The target was a Phage-Barnase-EndoU-ColicinE5/D-RelE like nuclease 3 domain-containing protein from Candidatus Gottesmanbacteria, or possibly one domain of it.

Target sequence: MILKVDDYQKIPVILSKNTWYKKLLDPIFGHPEVKPFLPEIKETIINPQYIFRSIRDPRSKLFITVIKTEKFASYFLVVVIKYVKDDDSTTGYISTVMINRKLPKYSTKLWERKILT

Starting nanobody, numbered sequentially along the chain: QVQLQESGGGLVQAGGSLRLSCAASGSISDRDWLTWYRQAPGKQREWVATMVSNNQISYASSVEGRFTLSRDNAKNTVYLQMNSLKPEDTAVYYCNLLKVVDDYWGQGTQVTVSS

Folding the sequences together gives this model.
Amino acid sequence: MILKVDDYQKIPVILSKNTWYKKLLDPIFGHPEVKPFLPEIKETIINPQYIFRSIRDPRSKLFITVIKTEKFASYFLVVVIKYVKDDDSTTGYISTVMINRKLPKYSTKLWERKILT
Amino acid sequence: QVQLQESGGGLVQAGGSLRLSCAASGSISDRDWLTWYRQAPGKQREWVATMVSNNQISYASSVEGRFTLSRDNAKNTVYLQMNSLKPEDTAVYYCNLLKVVDDYWGQGTQVTVSS
């Protein structure tokens, strides 16, 4: 188990070794660029700047935060969490993580944390 | 299983106020996500506000300071107080209740703000 933390609403979220090493860090079909951002993945689950609905899976939500890189002002770290309900308990599983230049265009927003300037 | 019915829409002059209500046929839990969306003709559905708890409410920047989301758990009802209304607020307003993965929508209520 790579990561287990409670999300914004105290639902436990899990990142498995299989998802991390076999899917996300796959050099051809994965998102190996997310490797240095494991701390930011954790923070995005705890305190997201944005939450969107997934258009592909109603059980999934996109947790998003702004990250900064050396070459660019800002990028969006997108953590996709699939929620599974079992009797009276719910668990979230990280299904993918990616770094995007823009917020999702066609997904429906659920939450936005105000950033004061 | 849960049915939502919006009410309180109507025609109002710019600068006016309306309070929308969303009545649920079942109980609303403190962990339920309560969201208002709106859709103007020919536009995509726009997020307005979400309540996760009485202390965790988020508003779209276009409505912040003017709209207030609240709930009355005894009546299983969610409210959207809309003040300082603008013609740009004209839309059908939809109430949404999200119980983790179970998603419930109302049929919508029309709000028309005249100049």
């Amino acid at each position: 188990m790579i990561l287990k933390v409670d999300d914004y609403q105290k639902i436990p979220v899990i990142l498995s070794k299989n998802t991390w090493y076999k899917k996300l860090l796959d050099p051809i079909f994965g998102h190996p660029e997310v490797k240095p951002f494991l701390p930011e993945i954790k923070e995005t689950i705890i305190n997201p700047q944005y939450i969107f609905r997934s258009i592909r899976d109603p059980r999934s939500k996109l947790f998003i935060t702004v990250i900064k890189t050396e070459k660019f002002a800002s990028y969006f770290l997108v953590v996709v969490i699939k929620y599974v309900k079992d009797d009276d308990s719910t668990t979230g599983y990280i299904s993918t993580v990616m770094i995007n230049r823009k917020l999702p265009k066609y997904s429906t927003k659920l939450w936005e944390r105000k950033i004061l300037t | 299983q849960v049915q939502l019915q919006e009410s309180g829409g109507g025609l109002v002059q710019a600068g006016g106020s309306l309070r929308l209500s969303c009545a649920a046929s079942g109980s609303i839990s403190d962990r339920d996500w309560l969201t208002w969306y709106r859709q103007a003709p020919g536009k995509q559905r726009e997020w307005v506000a979400t309540m996760v708890s009485n202390n965790q409410i988020s508003y779209a920047s276009s409505v912040e300071g003017r709209f207030t989301l609240s709930r009355d758990n005894a009546k299983n009802t969610v409210y959207l107080q809309m003040n300082s209304l603008k013609p740009e607020d004209t839309a059908v307003y939809y109430c949404n209740l999200l119980k983790v993965v179970d998603d419930y929508w109302g049929q919508g209520t029309q709000v028309t703000v005249s100049s």

All structures and effects described here were computed, not measured in experiments.

The first step changed nanobody Ser58 to Tyr in CDR2 and Val100 to Ala in CDR3, and predicted binding was much weaker. Ser58 had rested against target Trp111 and hydrogen-bonded to the backbone of target Glu112, while Val100 had packed against target Tyr83 and Thr90. The variant could not be placed reliably, and the starting design was kept.

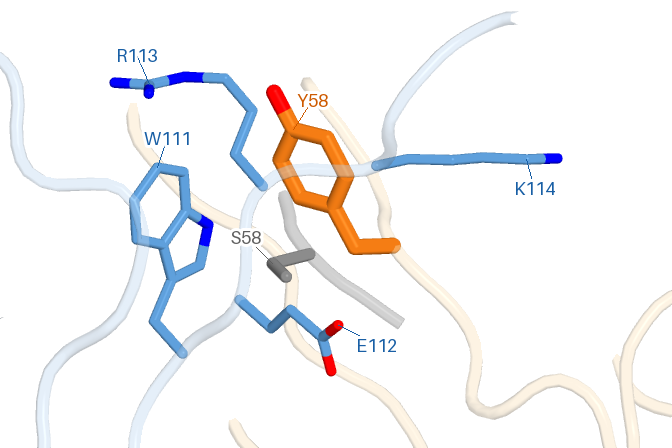
Ser58 to Tyr, with the old side chain in gray, the new one in orange, and target Trp111, Glu112, Arg113 and Lys114 in blue. Each close-up shows one of several predicted models, with close polar atoms joined by dashes; the text goes by what most predictions agree on, which may be fewer bonds.

Asn96 to Leu, in CDR3, was predicted to impair binding severely. The Asn had hydrogen-bonded to target Arg53, which a Leu side chain cannot do. A hydrophobic group may be unwelcome beside that charge, though no dependable model was available to show it.

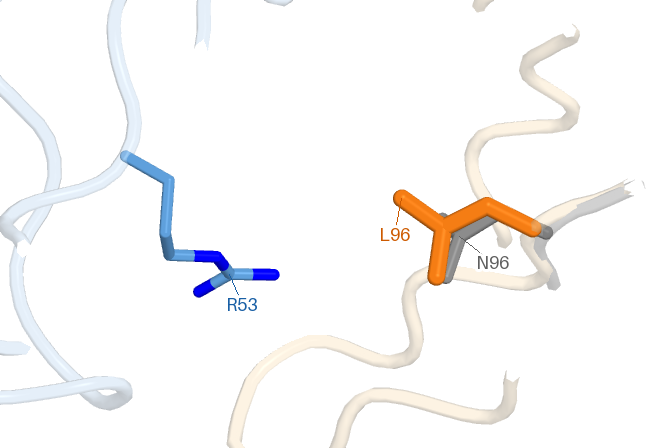
Asn96 to Leu beside target Arg53.

Gln56 to Glu with Ser58 to Val, both in CDR2, had a strongly negative predicted effect. Gln56 had lain against target Tyr8. The branched Val may have fitted poorly where Ser58 approached the target backbone, but the binding mode was uncertain and the two effects could not be separated.

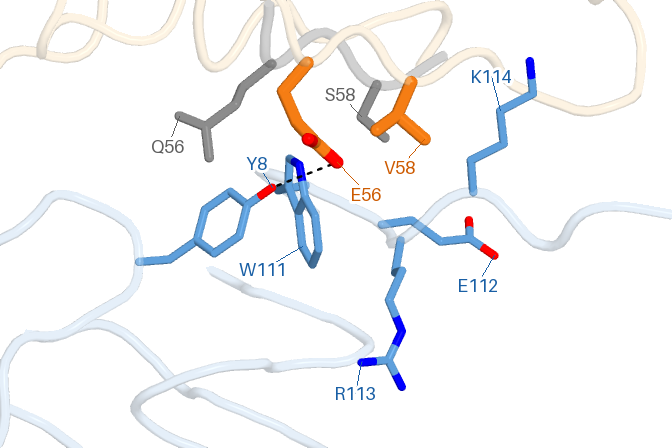
Gln56 to Glu and Ser58 to Val near target Tyr8, Trp111, Glu112 and Arg113.

In CDR3, Val100 to Trp with Val101 to Leu left predicted binding about the same. Trp100 kept the contacts with target Tyr83 and Thr90 and added Val84 and Lys85, while Leu101 stayed on target Arg59. Nanobody Tyr37 and Asn96 lost their hydrogen bonds to target Arg53, perhaps offsetting the extra packing. The pair was not carried forward.

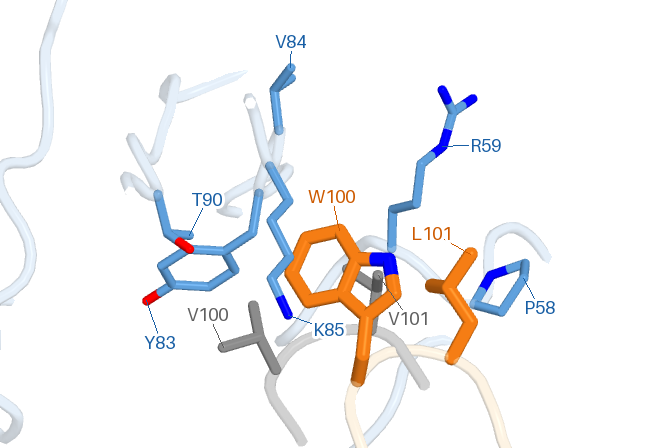
Val100 to Trp and Val101 to Leu with target Arg59, Tyr83, Val84, Lys85 and Thr90.

Trp33 to Gly in CDR1, combined with Ser58 to Tyr, was predicted to be very harmful. Trp33 had hydrogen-bonded to target Gln9 and covered target Gln9, Ile51 and Leu110. Gly has no side chain to do either, but without a credible complex the loss could not be assigned to one substitution.

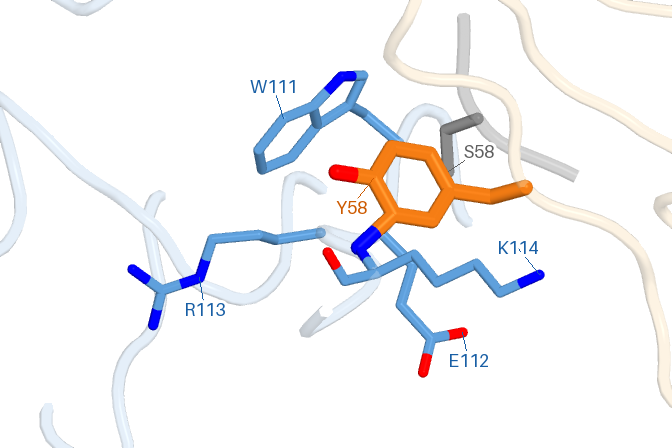
Ser58 to Tyr beside target Trp111, Glu112, Arg113 and Lys114.

Ile57 to Lys, in CDR2, was predicted to be harmless but brought no gain and was not kept. Both side chains only grazed target Trp111, which probably explains why a charge was tolerated. Elsewhere, nanobody Trp33 gained contact with target Trp111, Val52 left target Tyr8, and Tyr37 lost its bond to target Arg53.

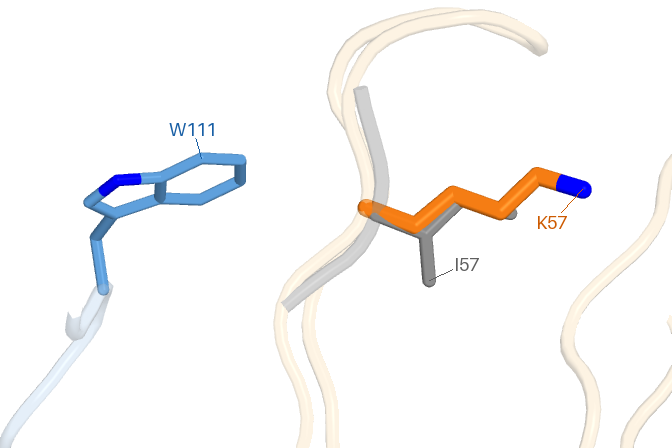
Ile57 to Lys near target Trp111.

Predicted binding was far weaker after Thr50 to Tyr and Val52 to Phe in CDR2. Thr50 had hydrogen-bonded to the backbone of target Leu110 and touched target Trp111, and Val52 had sat against target Tyr8, Gln9 and Trp111. Two aromatic rings plausibly overfilled this space, although their placement remained uncertain.

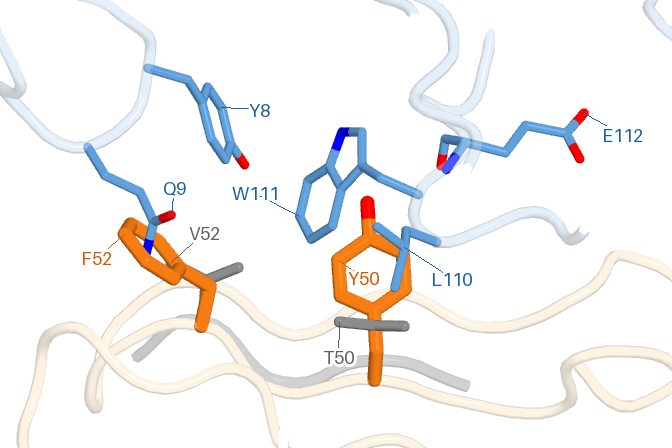
Thr50 to Tyr and Val52 to Phe, laid onto the earlier design's pose, with target Tyr8, Gln9, Leu110 and Trp111.

The next step, Ile57 to Val with Ser58 to Gly, was predicted to impair binding greatly and gave no trustworthy complex. Because position 57 had tolerated Lys, the likelier cause was loss of the Ser side chain beside target Trp111 and Glu112, or the flexibility that Gly adds.

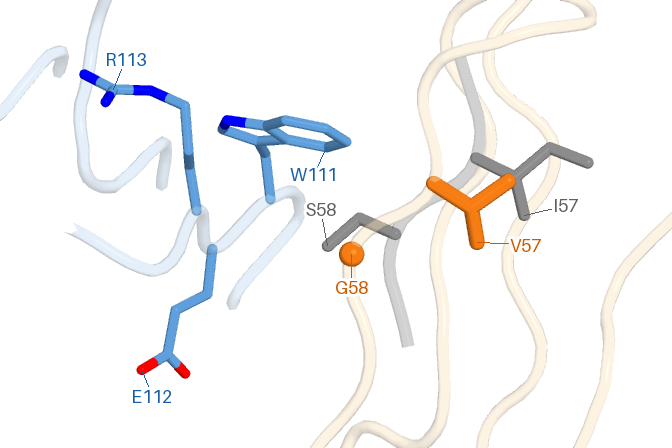
Ile57 to Val and Ser58 to Gly with target Trp111, Glu112 and Arg113.

Arg31 to Tyr and Trp33 to Ala, in CDR1, together had a negative predicted effect. The backbone of Arg31 had hydrogen-bonded to target Gln9, whereas Tyr31 made no lasting contact. Ala33 only brushed target Gln9 and no longer reached Ile51 or Leu110. New CDR3 contacts with target Ile11, Arg53 and Lys61 apparently did not make up for these and other losses.

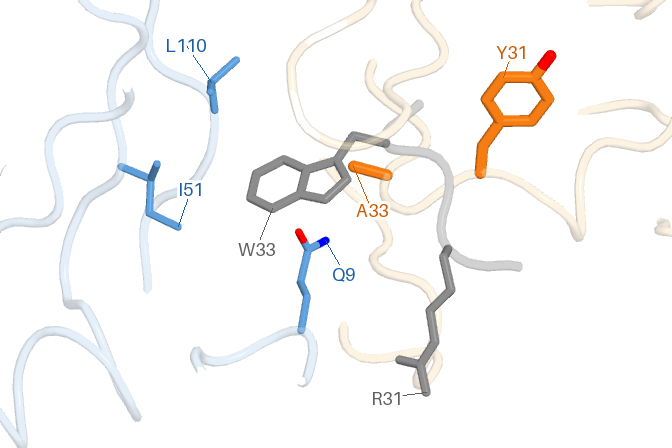
Arg31 to Tyr and Trp33 to Ala with target Gln9, Ile51 and Leu110.

With Gln56 to Leu in CDR2 and Leu98 to Glu in CDR3, predicted binding was much weaker. The original residues had packed against target Tyr8 and Leu110, respectively. The variant had no well-defined binding mode, so contacts could not explain the result.

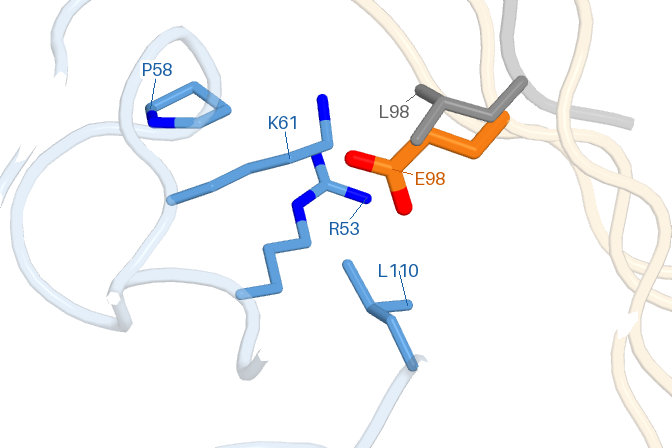
Leu98 to Glu among target Arg53, Pro58, Lys61 and Leu110.

Asp103 to Glu, in CDR3, was predicted to be harmful. Glu preserved the salt bridge to target Arg53 and also packed against it, but nanobody Tyr37 and Asn96 lost their hydrogen bonds to that residue. The extra methylene may have disturbed the polar network, although the same bonds had been lost earlier at no net cost.

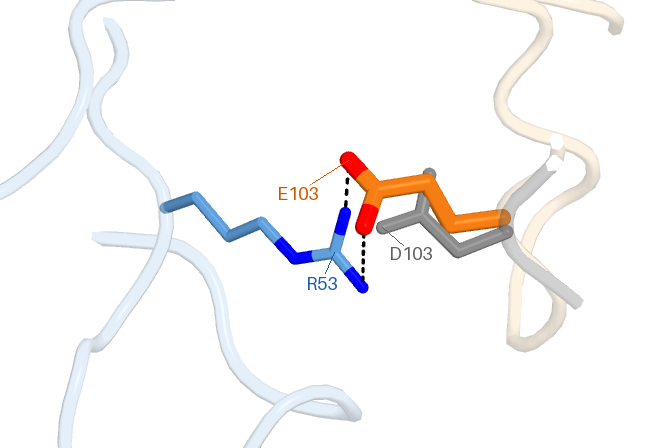
Asp103 to Glu beside target Arg53.

Ile57 to Gly with Val101 to Leu was predicted to impair binding. Position 57 stayed at the fringe of target Trp111, while position 101 moved from target Arg59 to Tyr83 and Lys85. Among other shifts, framework Trp47 lost its packing against target Leu110 and Trp111. Leu101 had been tolerated in another pair, so a loosening of CDR2 by Gly was a possible cause.

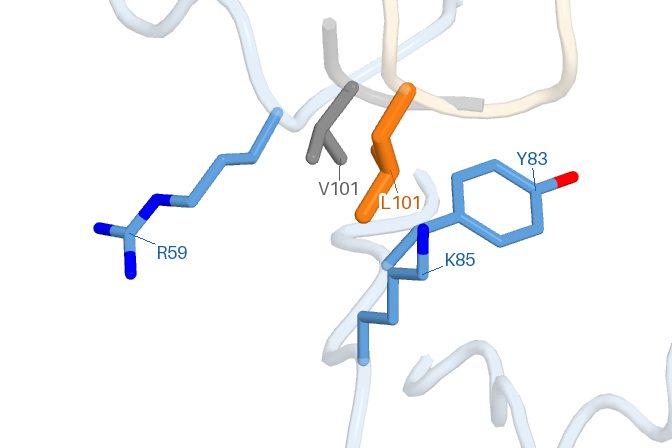
Val101 to Leu with target Arg59, Tyr83 and Lys85.

Ser58 to Tyr alone had a strongly negative predicted effect, and the starting nanobody remained the best design so far. This substitution could therefore account for both earlier losses that included it. No reliable complex emerged, but the results with Tyr, Val and Gly all suggested that a small hydroxyl side chain suits the site beside target Trp111 and the Glu112 backbone.

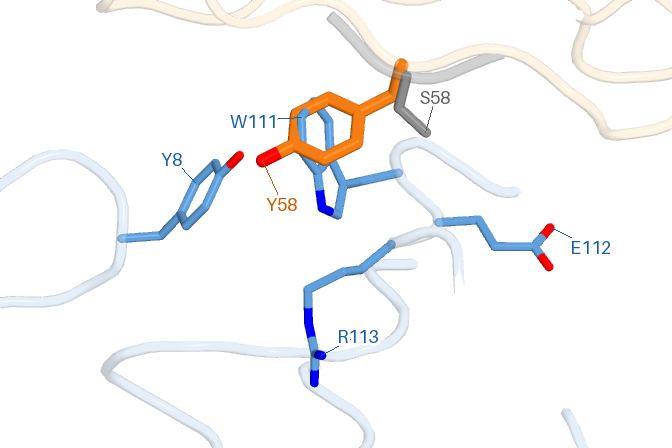
Ser58 to Tyr, laid onto the earlier design's pose, with target Tyr8, Trp111, Glu112 and Arg113.

Trp33 to Leu with Val52 to Gly made predicted binding stronger, and this variant became the best design so far. Leu33 packed against target Tyr8 and Gln9, giving up the hydrogen bond and wider reach of Trp, while Gly52 only skimmed target Tyr8 and Trp111. Nanobody Ser53 now lay against target Tyr8 and hydrogen-bonded to its backbone, and Gln56 reached target Trp111. The smaller side chains may have let CDR2 settle closer, outweighing the contacts lost by framework Tyr37 and Trp47. Neither substitution was tested alone.

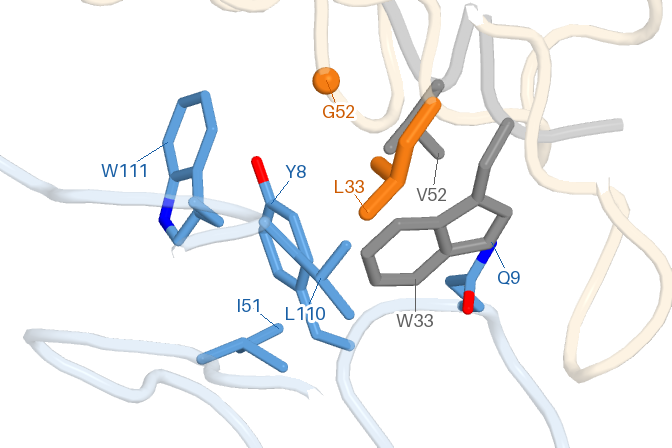
Trp33 to Leu and Val52 to Gly with target Tyr8, Gln9, Ile51, Leu110 and Trp111.

On that background, Asp32 to Glu in CDR1 with Thr50 to Ile was predicted to be very harmful. Asp32 had made only marginal contact with target Gln9, whereas Thr50 had bonded to the backbone of target Leu110. The variant could not be modelled with confidence, but loss of the short Thr hydroxyl would fit both this result and the earlier one with Tyr50.

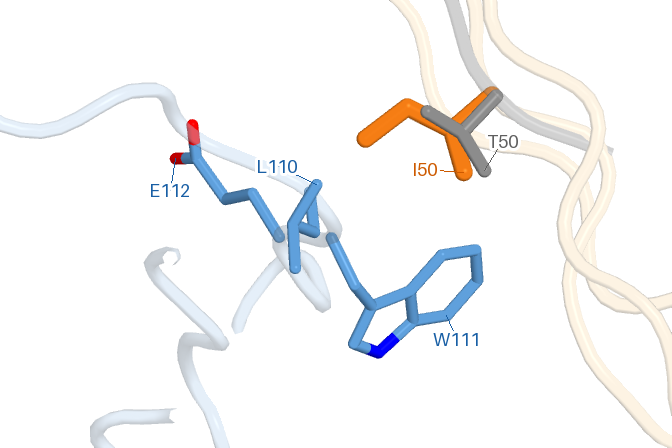
Thr50 to Ile, laid onto the earlier design's pose, with target Leu110, Trp111 and Glu112.

Gly52 to Tyr with Ile57 to Glu gave far weaker predicted binding than the best design so far. Glu57 remained peripheral, and Tyr52 packed against target Tyr8 and Trp111. However, nanobody Ser53 lost its hold on target Tyr8, and Leu33 left target Gln9. The ring probably displaced its neighbours, a cost not repaid by a hydrogen bond gained between nanobody Asn96 and target Arg53.

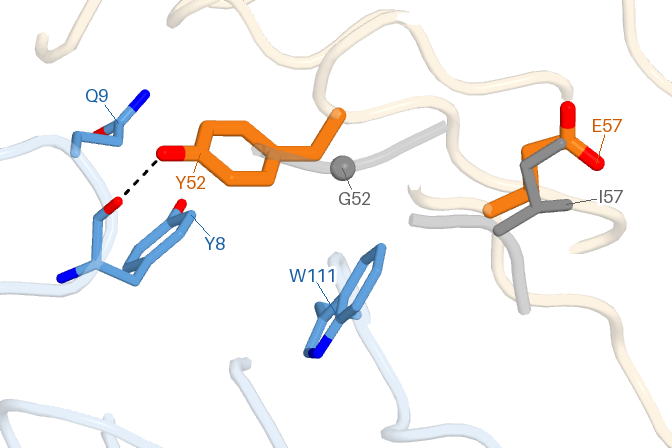
Gly52 to Tyr and Ile57 to Glu with target Tyr8, Gln9 and Trp111.

Gln56 to Glu alone was predicted to improve binding and was carried forward. Like Gln in this background, Glu hydrogen-bonded to target Tyr8 and packed against target Trp111, but it added a salt bridge to target Arg113. Gaining a complementary charge with little change in shape probably explained the benefit. This also pointed to Val58 as the cause of the earlier paired loss, although the background had since changed.

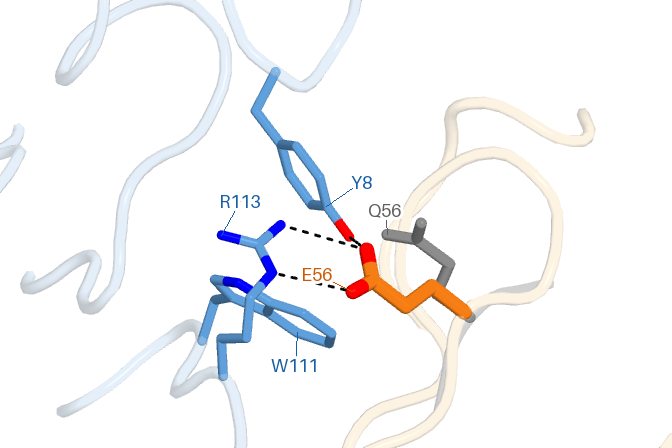
Gln56 to Glu with target Tyr8, Trp111 and Arg113.

Leu98 to Asp with Val101 to Ile had a positive predicted effect, and both were kept. Position 98 gave up packing against target Leu110 but retained its backbone hydrogen bond to target Gln9, and the Asp added another bond to Gln9 and salt bridges to target Arg53 and Lys61. Val101 had touched target Arg59 and Tyr83, whereas Ile101 covered target Tyr83, Val84, Lys85 and Thr90. Nearby, nanobody Val100 gained contact with target Gln9 and lost a backbone bond to target Lys61. Charge pairing and broader packing may both have contributed, but their shares were not resolved.

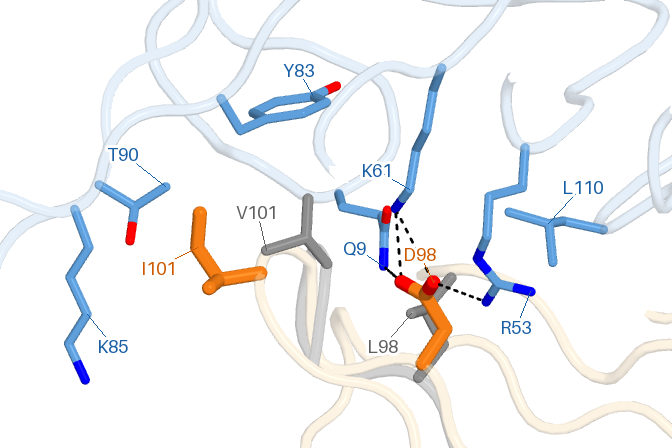
Leu98 to Asp and Val101 to Ile with target Gln9, Arg53, Lys61, Tyr83, Lys85, Thr90 and Leu110.

The best design overall thus carried Trp33 to Leu, Val52 to Gly, Gln56 to Glu, Leu98 to Asp and Val101 to Ile. Its predicted binding was much stronger than that of the starting nanobody, and its interface was modelled with confidence.

Final sequence: QVQLQESGGGLVQAGGSLRLSCAASGSISDRDLLTWYRQAPGKQREWVATMGSNNEISYASSVEGRFTLSRDNAKNTVYLQMNSLKPEDTAVYYCNLDKVIDDYWGQGTQVTVSS

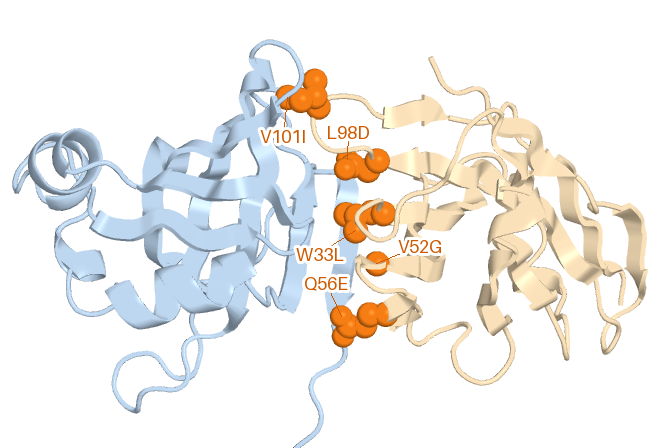
The whole final complex, with the target in pale blue, the nanobody in pale orange and the side chains that differ from the start as orange spheres.

Taken together, the predictions favored acidic side chains facing the target's basic residues: Glu56 at target Arg113, Asp98 at target Arg53 and Lys61, and Asp103 at target Arg53. They favored the small hydroxyl residues Thr50 and Ser58 along the target backbone from Leu110 to Glu112. Around target Tyr8 and Gln9, they preferred Leu33 paired with Gly52, which appeared to let Ser53 engage, and around target Tyr83 the hydrophobic Val100 and Ile101. Nanobody Arg31, Thr35, Tyr37, Trp47 and Glu64 completed the modelled interface, though none was varied alone.

The predictions argued against Tyr at nanobody position 58, Leu at 96 and the longer Glu at 103. On the weaker evidence of paired substitutions, they also disfavored other replacements of Ser58 or Thr50, aromatic rings at 52, Gly or Ala at 33, Gly at 57 and Glu at 98.